# Designing a minibinder for a Pseudonocardiaceae amidase

Target, N-acetylmuramoyl-L-alanine amidase: MVVSRRAVLLGVGAVVGLGASTLPPRAVRRRIEPCAEWGARPPVEQPVSLSRKPERIIVHHTATENVADGSRQHAHERARFFQGLHMDVNDWGDTGQHFTITRGGVLLEGRHGSLDALLAGDRMVEGAHAFGQNRNSIGIENEGTYIDQTPPAVQWDALVWLCAVICRQYGIAPAEIHGHRDFWDGTMCPGDAFHALLPRLRAEVALI

Starting binder: QEFEPLSEEAAEEEFQKQQERLRDLGAPELPEEVEKQFRKYQEYLKKHGMSVNTLEHQLSDFLDYLLEKNGITPEDADQ

Folding the sequences together gives this model.
Amino acid sequence: MVVSRRAVLLGVGAVVGLGASTLPPRAVRRRIEPCAEWGARPPVEQPVSLSRKPERIIVHHTATENVADGSRQHAHERARFFQGLHMDVNDWGDTGQHFTITRGGVLLEGRHGSLDALLAGDRMVEGAHAFGQNRNSIGIENEGTYIDQTPPAVQWDALVWLCAVICRQYGIAPAEIHGHRDFWDGTMCPGDAFHALLPRLRAEVALI
Amino acid sequence: QEFEPLSEEAAEEEFQKQQERLRDLGAPELPEEVEKQFRKYQEYLKKHGMSVNTLEHQLSDFLDYLLEKNGITPEDADQ
């Protein structure tokens, strides 16, 4: 396998990107934990790689209880739980979203290949997260339920950062950050309170 | 609130509304498959001690899978 210099930098838990000294506090460098870090199962089938860039970001909430445990151990347990749900209940080849952000602000690769594709910046993995958008968008699952509540600050800051990295790497305008329900009337995802924050999310991403 | 589990009766009622929605979208062969997946989902949550406040969120992911698998687009679904 030929590993790009960008892939190596992300593989050691750092994202090649924005310098901390020139950015708002939310743009401080972070790491995205690859599948192996949280003990992902091998996919039943390798997710499809598409020779195209995504056109947008779609944010989701997991609709799970808003727990106080923000630990890395909890984040790993949740990532394994969601992968198992998608593979064992939905009969999908792998977890459907490209990235997961837990309530503790832990950033996790979801669907296998998503991190390598982001590092490359010229291709994407076909998702399973949004009807009609799986071949043209990056799906981000935010742990929690955000109908009446907003994400904790640490989760929100991680989301702003991840969206900024994705927008920069793929050349996506922040205006193309959307919620799941913007594309499908059959869902209220990512919840009323979170959805109302999307203009603020776009604005904050644009500042970095 | 949104984190209180649905009663079995309320969860069943919501599930039946989603099956009717699938039939309205022109996918009448899917109700049996959707029921099978719904029961698997309930068993998975129970096994893992998890609860969700609404079946709508889980069924959204499942509906997306089923609609895409059957070639039904957002534009078709809106008509």

Every structure and binding outcome here comes from computation, not from experiment.

## Helix 2, helix 3 and the connecting loop

Binder Tyr44, in helix 2, rests against target Phe81, Gly84, Leu85 and Val89 and hydrogen-bonds to the backbone there. Would phenylalanine in place of Tyr44 mature affinity?

Prediction: No, affinity stays flat, and the starting binder remains the current lead. The ring keeps its neighbors but loses the hydrogen bonds, suggesting that it matters more than the hydroxyl.

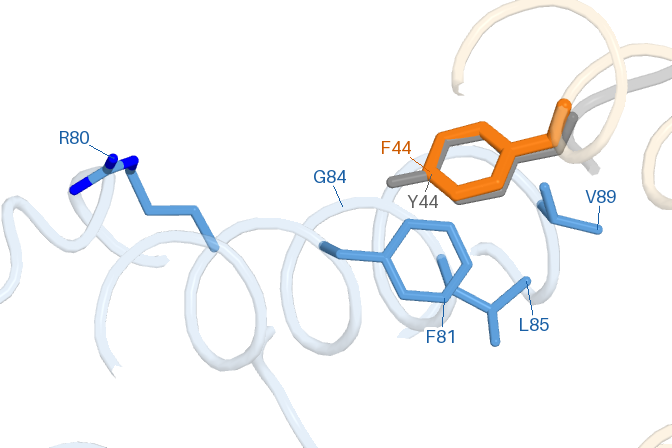
Phenylalanine in place of Tyr44 near target Phe81, Leu85 and Val89, with the old side chain gray, the new one orange and target residues blue. Each close-up shows one of several predicted models, with close polar atoms joined by dashes; the description keeps to bonds found in a majority of the models.

In helix 3, binder Gln58 grazes target Leu85 and Asn90, Leu63 meets target Trp184, and Leu67 meets target Phe131 and Trp184. Would you expect glutamate in place of Gln58, lysine in place of Leu63 and phenylalanine in place of Leu67 to help engagement?

Prediction: No, they should hinder it. The mutant has no reliable docked structure. New charges beside nonpolar surfaces may be costly, but no swap can be singled out.

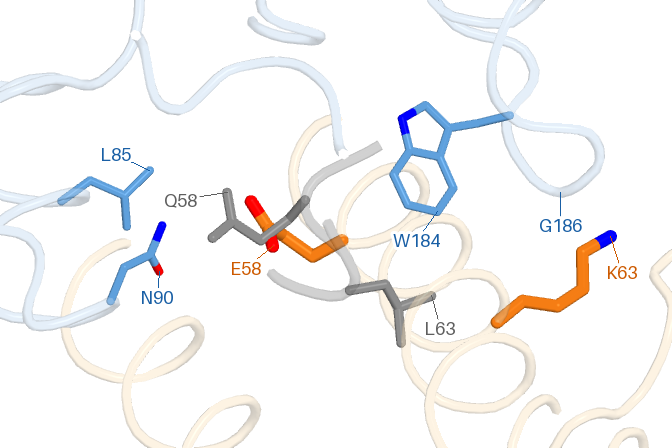
Glutamate in place of Gln58 and lysine in place of Leu63, with target Leu85, Asn90 and Trp184.

Binder Val52, in the connecting loop, touches target Thr64. If phenylalanine in place of Val52 were the only difference from the current lead, would binding remain the same?

Prediction: Yes, about the same. The ring also touches target Thr64 and finds no new partner, so extra bulk seems to offer little.

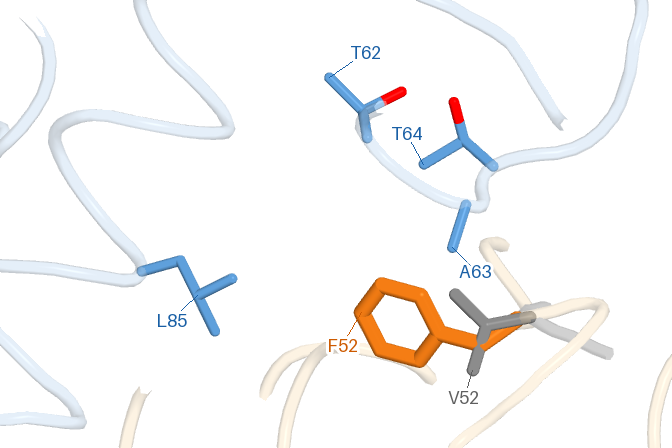
Phenylalanine in place of Val52, with target Thr62, Ala63 and Thr64.

Binder Tyr41, in helix 2, leans on target Leu85. Claim: phenylalanine in place of Tyr41 makes a better binder. Agree or disagree?

Prediction: Disagree; it is about equal. The contact with target Leu85 persists, and the hydroxyl appears dispensable.

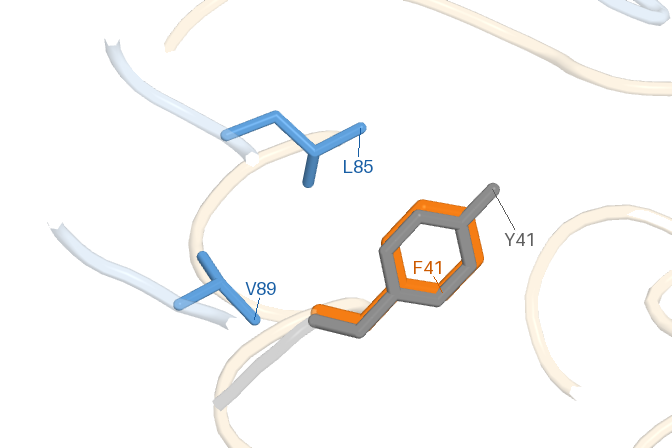
Phenylalanine in place of Tyr41, with target Leu85 and Val89.

## The loops and their neighboring helices

Binder Phe3, in the N-terminal loop, touches target Glu65 and Thr145. Binder Glu68, in helix 3, touches target Phe131, hydrogen-bonds to Asn134 and lies near the like-charged Glu126. Would glutamine in place of Phe3 and aspartate in place of Glu68 mature affinity?

Prediction: No, affinity stays flat. Binder Gln3 only brushes the target. Binder Asp68 keeps its contact with target Phe131 and loses both the hydrogen bond and the nearby like charge, effects that may offset each other.

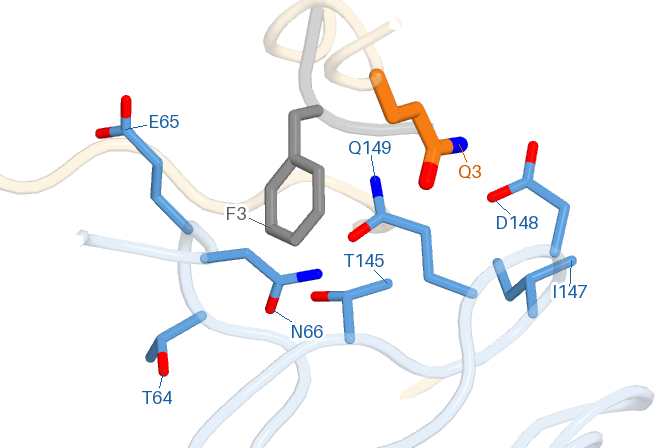
Glutamine in place of Phe3, with target Glu65, Thr145, Ile147 and Asp148.

Binder Asn53, in the connecting loop, makes only glancing contact with target Ala63. Would you expect serine in place of Asn53 to help engagement?

Prediction: Yes, it should help, and this mutant becomes the current lead. Serine's contact is just as faint, so local contacts do not explain the gain. Elsewhere, binder Tyr41 now reaches target Val89 and Asn90 while some other contacts lapse, perhaps reflecting a small shift in seating.

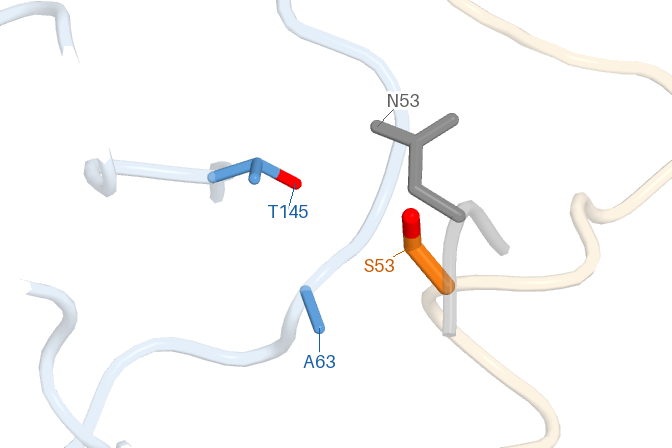
Serine in place of Asn53, with target Ala63 and Thr145.

Binder Met50, in the same loop, touches target Phe81. Binder Asp64, in helix 3, touches target Phe131 and Trp184 and hydrogen-bonds to His180 and the Phe131 backbone. With alanine in place of Met50 and glutamate in place of Asp64, would binding remain the same?

Prediction: Yes, roughly. Alanine has no lasting target contact, while glutamate keeps the hydrogen bonds and also reaches target Ala130. A loss and a gain may cancel.

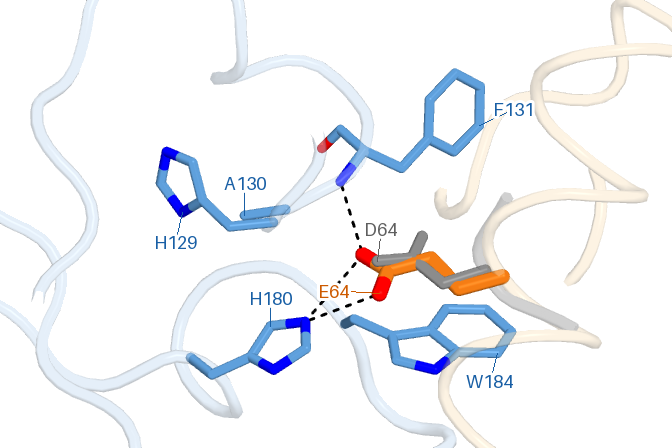
Glutamate in place of Asp64, with target Ala130, Phe131, His180 and Trp184.

Binder Tyr41 touches target Leu85 and Val89 and hydrogen-bonds to Asn90. In helix 3, binder Thr54 hydrogen-bonds to the target Ala63 backbone, and binder Leu67 touches target Trp184. Claim: isoleucine in place of Tyr41, proline in place of Thr54 and phenylalanine in place of Leu67 make a better binder. Agree or disagree?

Prediction: Agree, it binds better, and all three swaps enter the current lead. Isoleucine only skims target Val89, proline sits against target Thr64, and phenylalanine stays on target Trp184. Binder Ser53 now hydrogen-bonds to the target Ala63 backbone. Proline may steady the start of helix 3, though the credit cannot be divided.

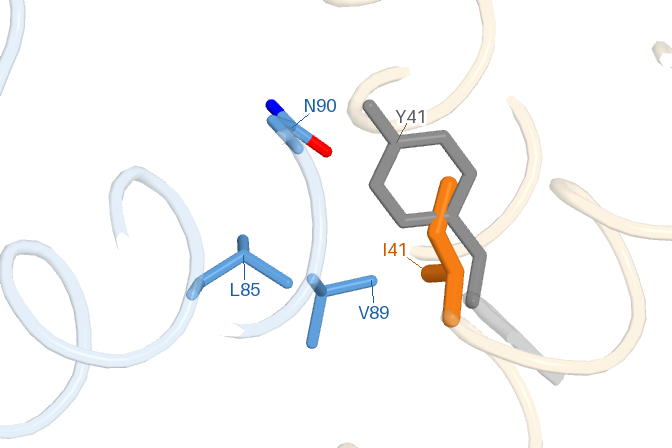
Isoleucine in place of Tyr41, with target Leu85, Val89 and Asn90.

## Around target Phe81, Val89 and Trp92

Binder Ile41 skims target Val89. In helix 3, binder Phe62 touches target Asn90, and binder Tyr65 touches target Trp92 and Ala128. Would proline in place of Ile41, leucine in place of Phe62 and glutamate in place of Tyr65 mature affinity?

Prediction: No, they erode it severely. No dependable complex emerges. Proline within helix 2 could distort it, and losing the aromatic rings could weaken packing.

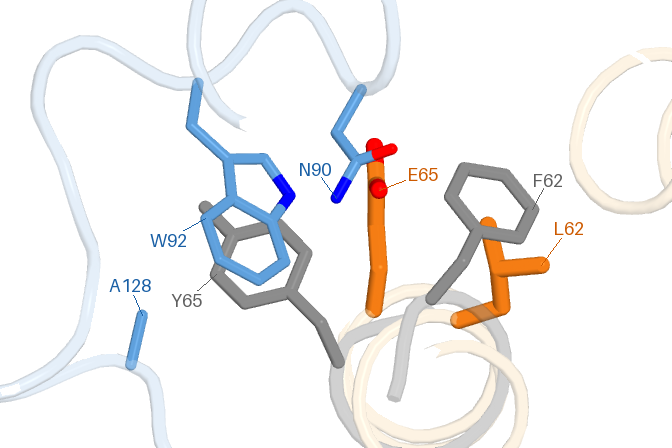
Glutamate in place of Tyr65 and leucine in place of Phe62, with target Asn90, Trp92 and Ala128.

Binder Met50 now spans target Thr64, Arg78 and Phe81. Would you expect leucine in place of Met50 to help engagement?

Prediction: No, it should hinder it. Leucine retains only target Phe81, perhaps lacking methionine's flexible reach. Alanine was tolerated earlier, but alongside another swap and in a lead where methionine touched less.

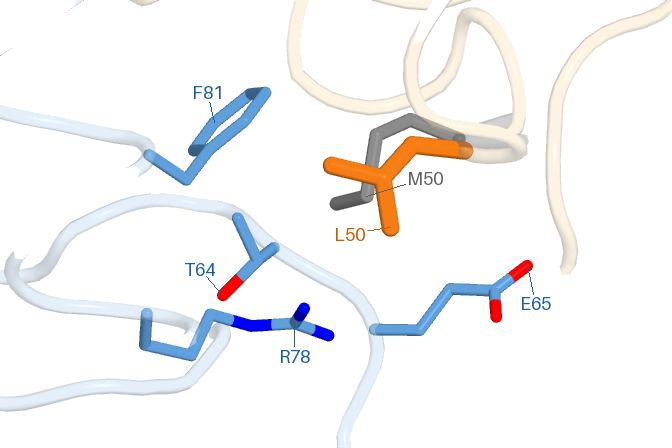
Leucine in place of Met50, with target Thr64, Arg78 and Phe81.

Binder Tyr44 covers the target patch around Phe81 and Leu85, binder Pro54 touches target Thr64, and binder Asp61, in helix 3, lies near the like-charged target Glu141. With arginine in place of Tyr44, lysine in place of Pro54 and leucine in place of Asp61, would binding remain the same?

Prediction: No, it would decrease sharply. The binder's placement becomes uncertain. Putting a charge where a ring covered nonpolar surface is one plausible cause, but the other swaps may contribute.

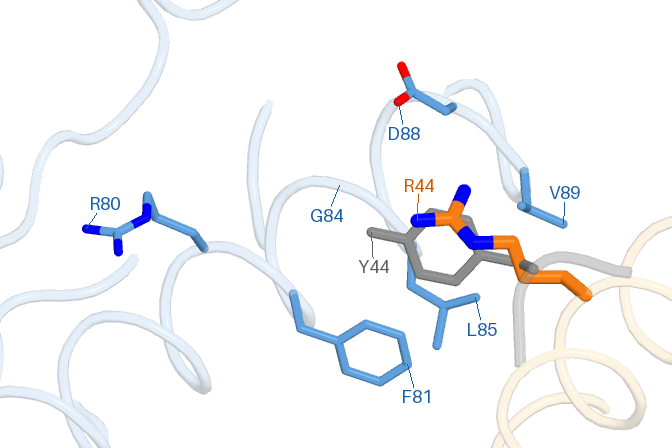
Arginine in place of Tyr44, with target Phe81, Gly84, Leu85 and Val89.

Binder Gln37, in helix 2, hydrogen-bonds to target Asn90 and the Val89 backbone. Binder Glu68 touches target Phe131 and hydrogen-bonds to Asn134 and the Gly132 backbone. Claim: aspartate in place of Gln37 and alanine in place of Glu68 make a better binder. Agree or disagree?

Prediction: Disagree; it binds far worse. The mutant cannot be placed reliably. Aspartate lacks glutamine's hydrogen-bond donor and alanine has no polar side chain, so either swap could undo an anchor.

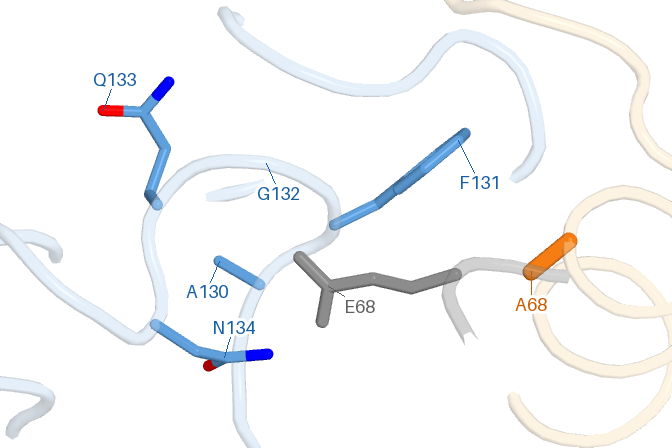
Alanine in place of Glu68, overlaid on the earlier design's pose, with target Phe131, Gly132 and Asn134.

## Helix 3 and its flanks

Binder Gln37 bonds to target Val89 and Asn90, while binder Ser60, in helix 3, hydrogen-bonds to the target Gly186 backbone. Would asparagine in place of Gln37 and isoleucine in place of Ser60 mature affinity?

Prediction: Yes, affinity matures, and both swaps join the current lead. Asparagine preserves the amide's hydrogen bonds. Isoleucine nestles against target Trp184 and Thr187, and binder Asp78 gains a hydrogen bond to target Trp184. The added nonpolar packing is a likely contributor, though neither swap is tested alone.

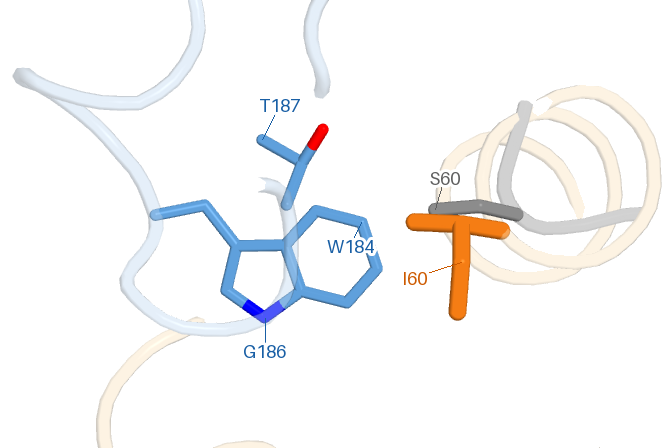
Isoleucine in place of Ser60, with target Trp184, Gly186 and Thr187.

Binder His48, in helix 2, touches target Phe81; binder Ser53 bonds to the target Ala63 backbone; and binder Pro74, in helix 4, touches target Phe131. Would you expect leucine in place of His48, glutamine in place of Ser53 and tryptophan in place of Pro74 to help engagement?

Prediction: No, they should hinder it greatly. No trustworthy binding arrangement appears. Glutamine and tryptophan may crowd sites that suit small residues, but the cause is unresolved.

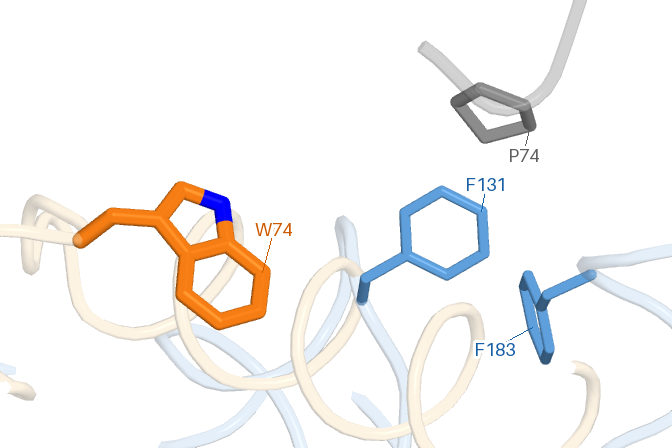
Tryptophan in place of Pro74, overlaid on the earlier design's pose, with target Phe131 and Phe183.

Binder Gln58 lies against target Leu85, and binder Phe62 against target Asn90. With glutamate in place of Gln58 and tyrosine in place of Phe62, would binding remain the same?

Prediction: No, it would fall steeply. The docking is again uncertain. Both mutants carrying Glu58 fare poorly, suggesting that charge beside target Leu85 is unwelcome, although the new hydroxyl could also interfere.

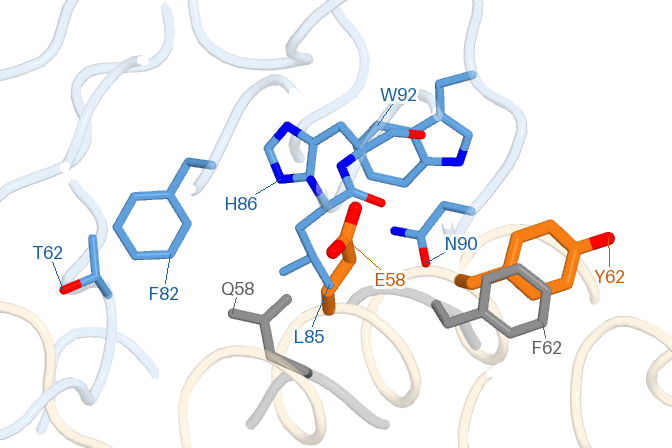
Glutamate in place of Gln58 and tyrosine in place of Phe62, overlaid on the earlier design's pose, with target Leu85, His86 and Asn90.

Binder Ile60 touches target Trp184 and Thr187, binder Tyr65 touches target Trp92, and binder Glu68 engages target Phe131, Gly132 and Asn134. Claim: valine in place of Ile60, leucine in place of Tyr65 and aspartate in place of Glu68 make a better binder. Agree or disagree?

Prediction: Disagree; it binds much worse. Most contacts survive, though aspartate loses the hydrogen bond to target Gly132. Since Asp68 was tolerated earlier, this hardly explains so large a drop. Smaller side chains may together loosen the fit.

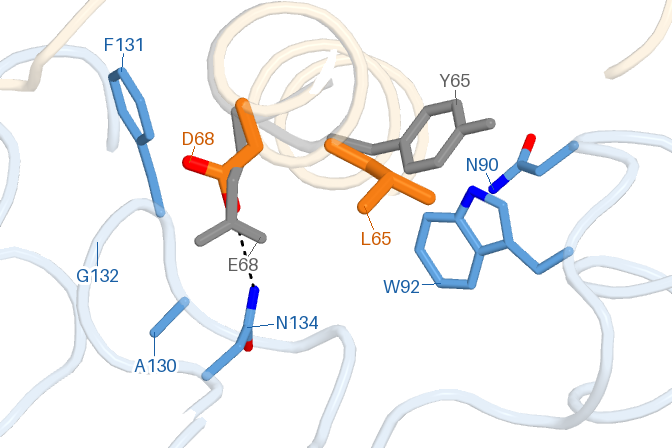
Aspartate in place of Glu68 and leucine in place of Tyr65, with target Trp92, Phe131, Gly132 and Asn134.

Binder Asp61 still lies near target Glu141, and binder Tyr65 rests on target Trp92. Would leucine in place of Asp61 and aspartate in place of Tyr65 mature affinity?

Prediction: No, they erode it. Leucine removes the like-charge pairing and touches target His129, while aspartate hydrogen-bonds to target Trp92. These apparent gains may not repay the lost ring or binder Ile60's lost contact with target Thr187.

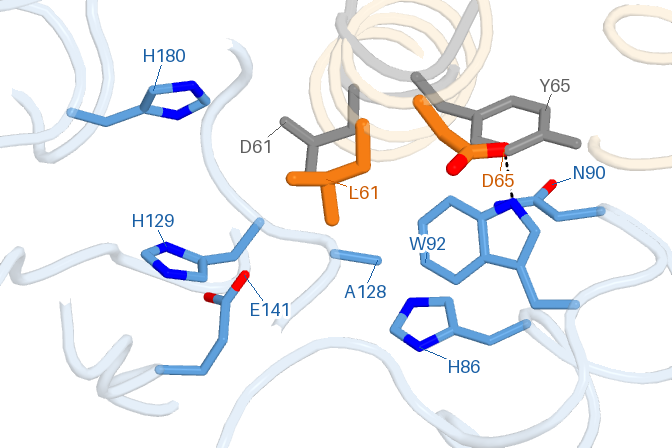
Leucine in place of Asp61 and aspartate in place of Tyr65, with target Trp92, His129 and Glu141.

## What the target wants from a binder

The best design carries Asn37, Ile41, Ser53, Pro54, Ile60 and Phe67. It is predicted to bind far better than the starting binder, with a confidently modelled interface.

Final binder: QEFEPLSEEAAEEEFQKQQERLRDLGAPELPEEVEKNFRKIQEYLKKHGMSVSPLEHQLIDFLDYLFEKNGITPEDADQ

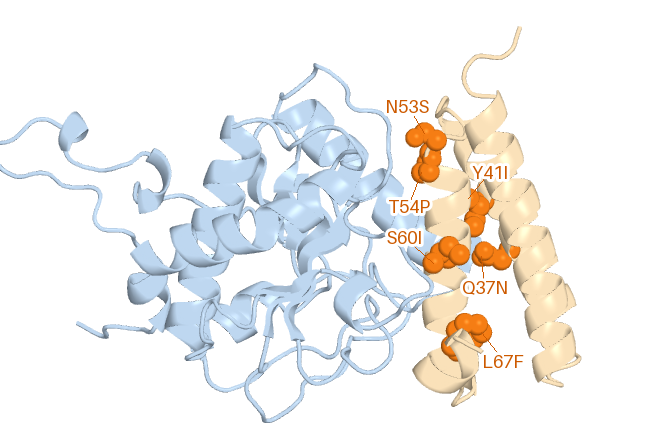
The final complex, with the target pale blue, the binder pale orange and side chains that differ from the start as orange spheres.

The predictions favor nonpolar cover for the target's aromatic patches. Around target Phe81 and Leu85, that means a ring at binder position 44 and methionine over leucine at 50. At target Phe131 and Trp184, the best design uses binder Ile60, Phe67 and Pro74. Binder Tyr65 against target Trp92 seems worth keeping, since every mutant replacing it fares worse, though each has other swaps too.

The favored polar anchors are an amide at binder position 37 for target Val89 and Asn90, an acid at 64 for target His180 and the Phe131 backbone, and glutamate at 68 for target Gly132 and Asn134. Beside target Ala63 and Thr64, the models prefer compact binder Ser53, followed in the best design by Pro54.

The predictions argue against new charges at binder positions 37, 44, 58 and 65, proline within helix 2, and bulk at 53 or 74. These warnings rest largely on combined swaps, so each remains tentative.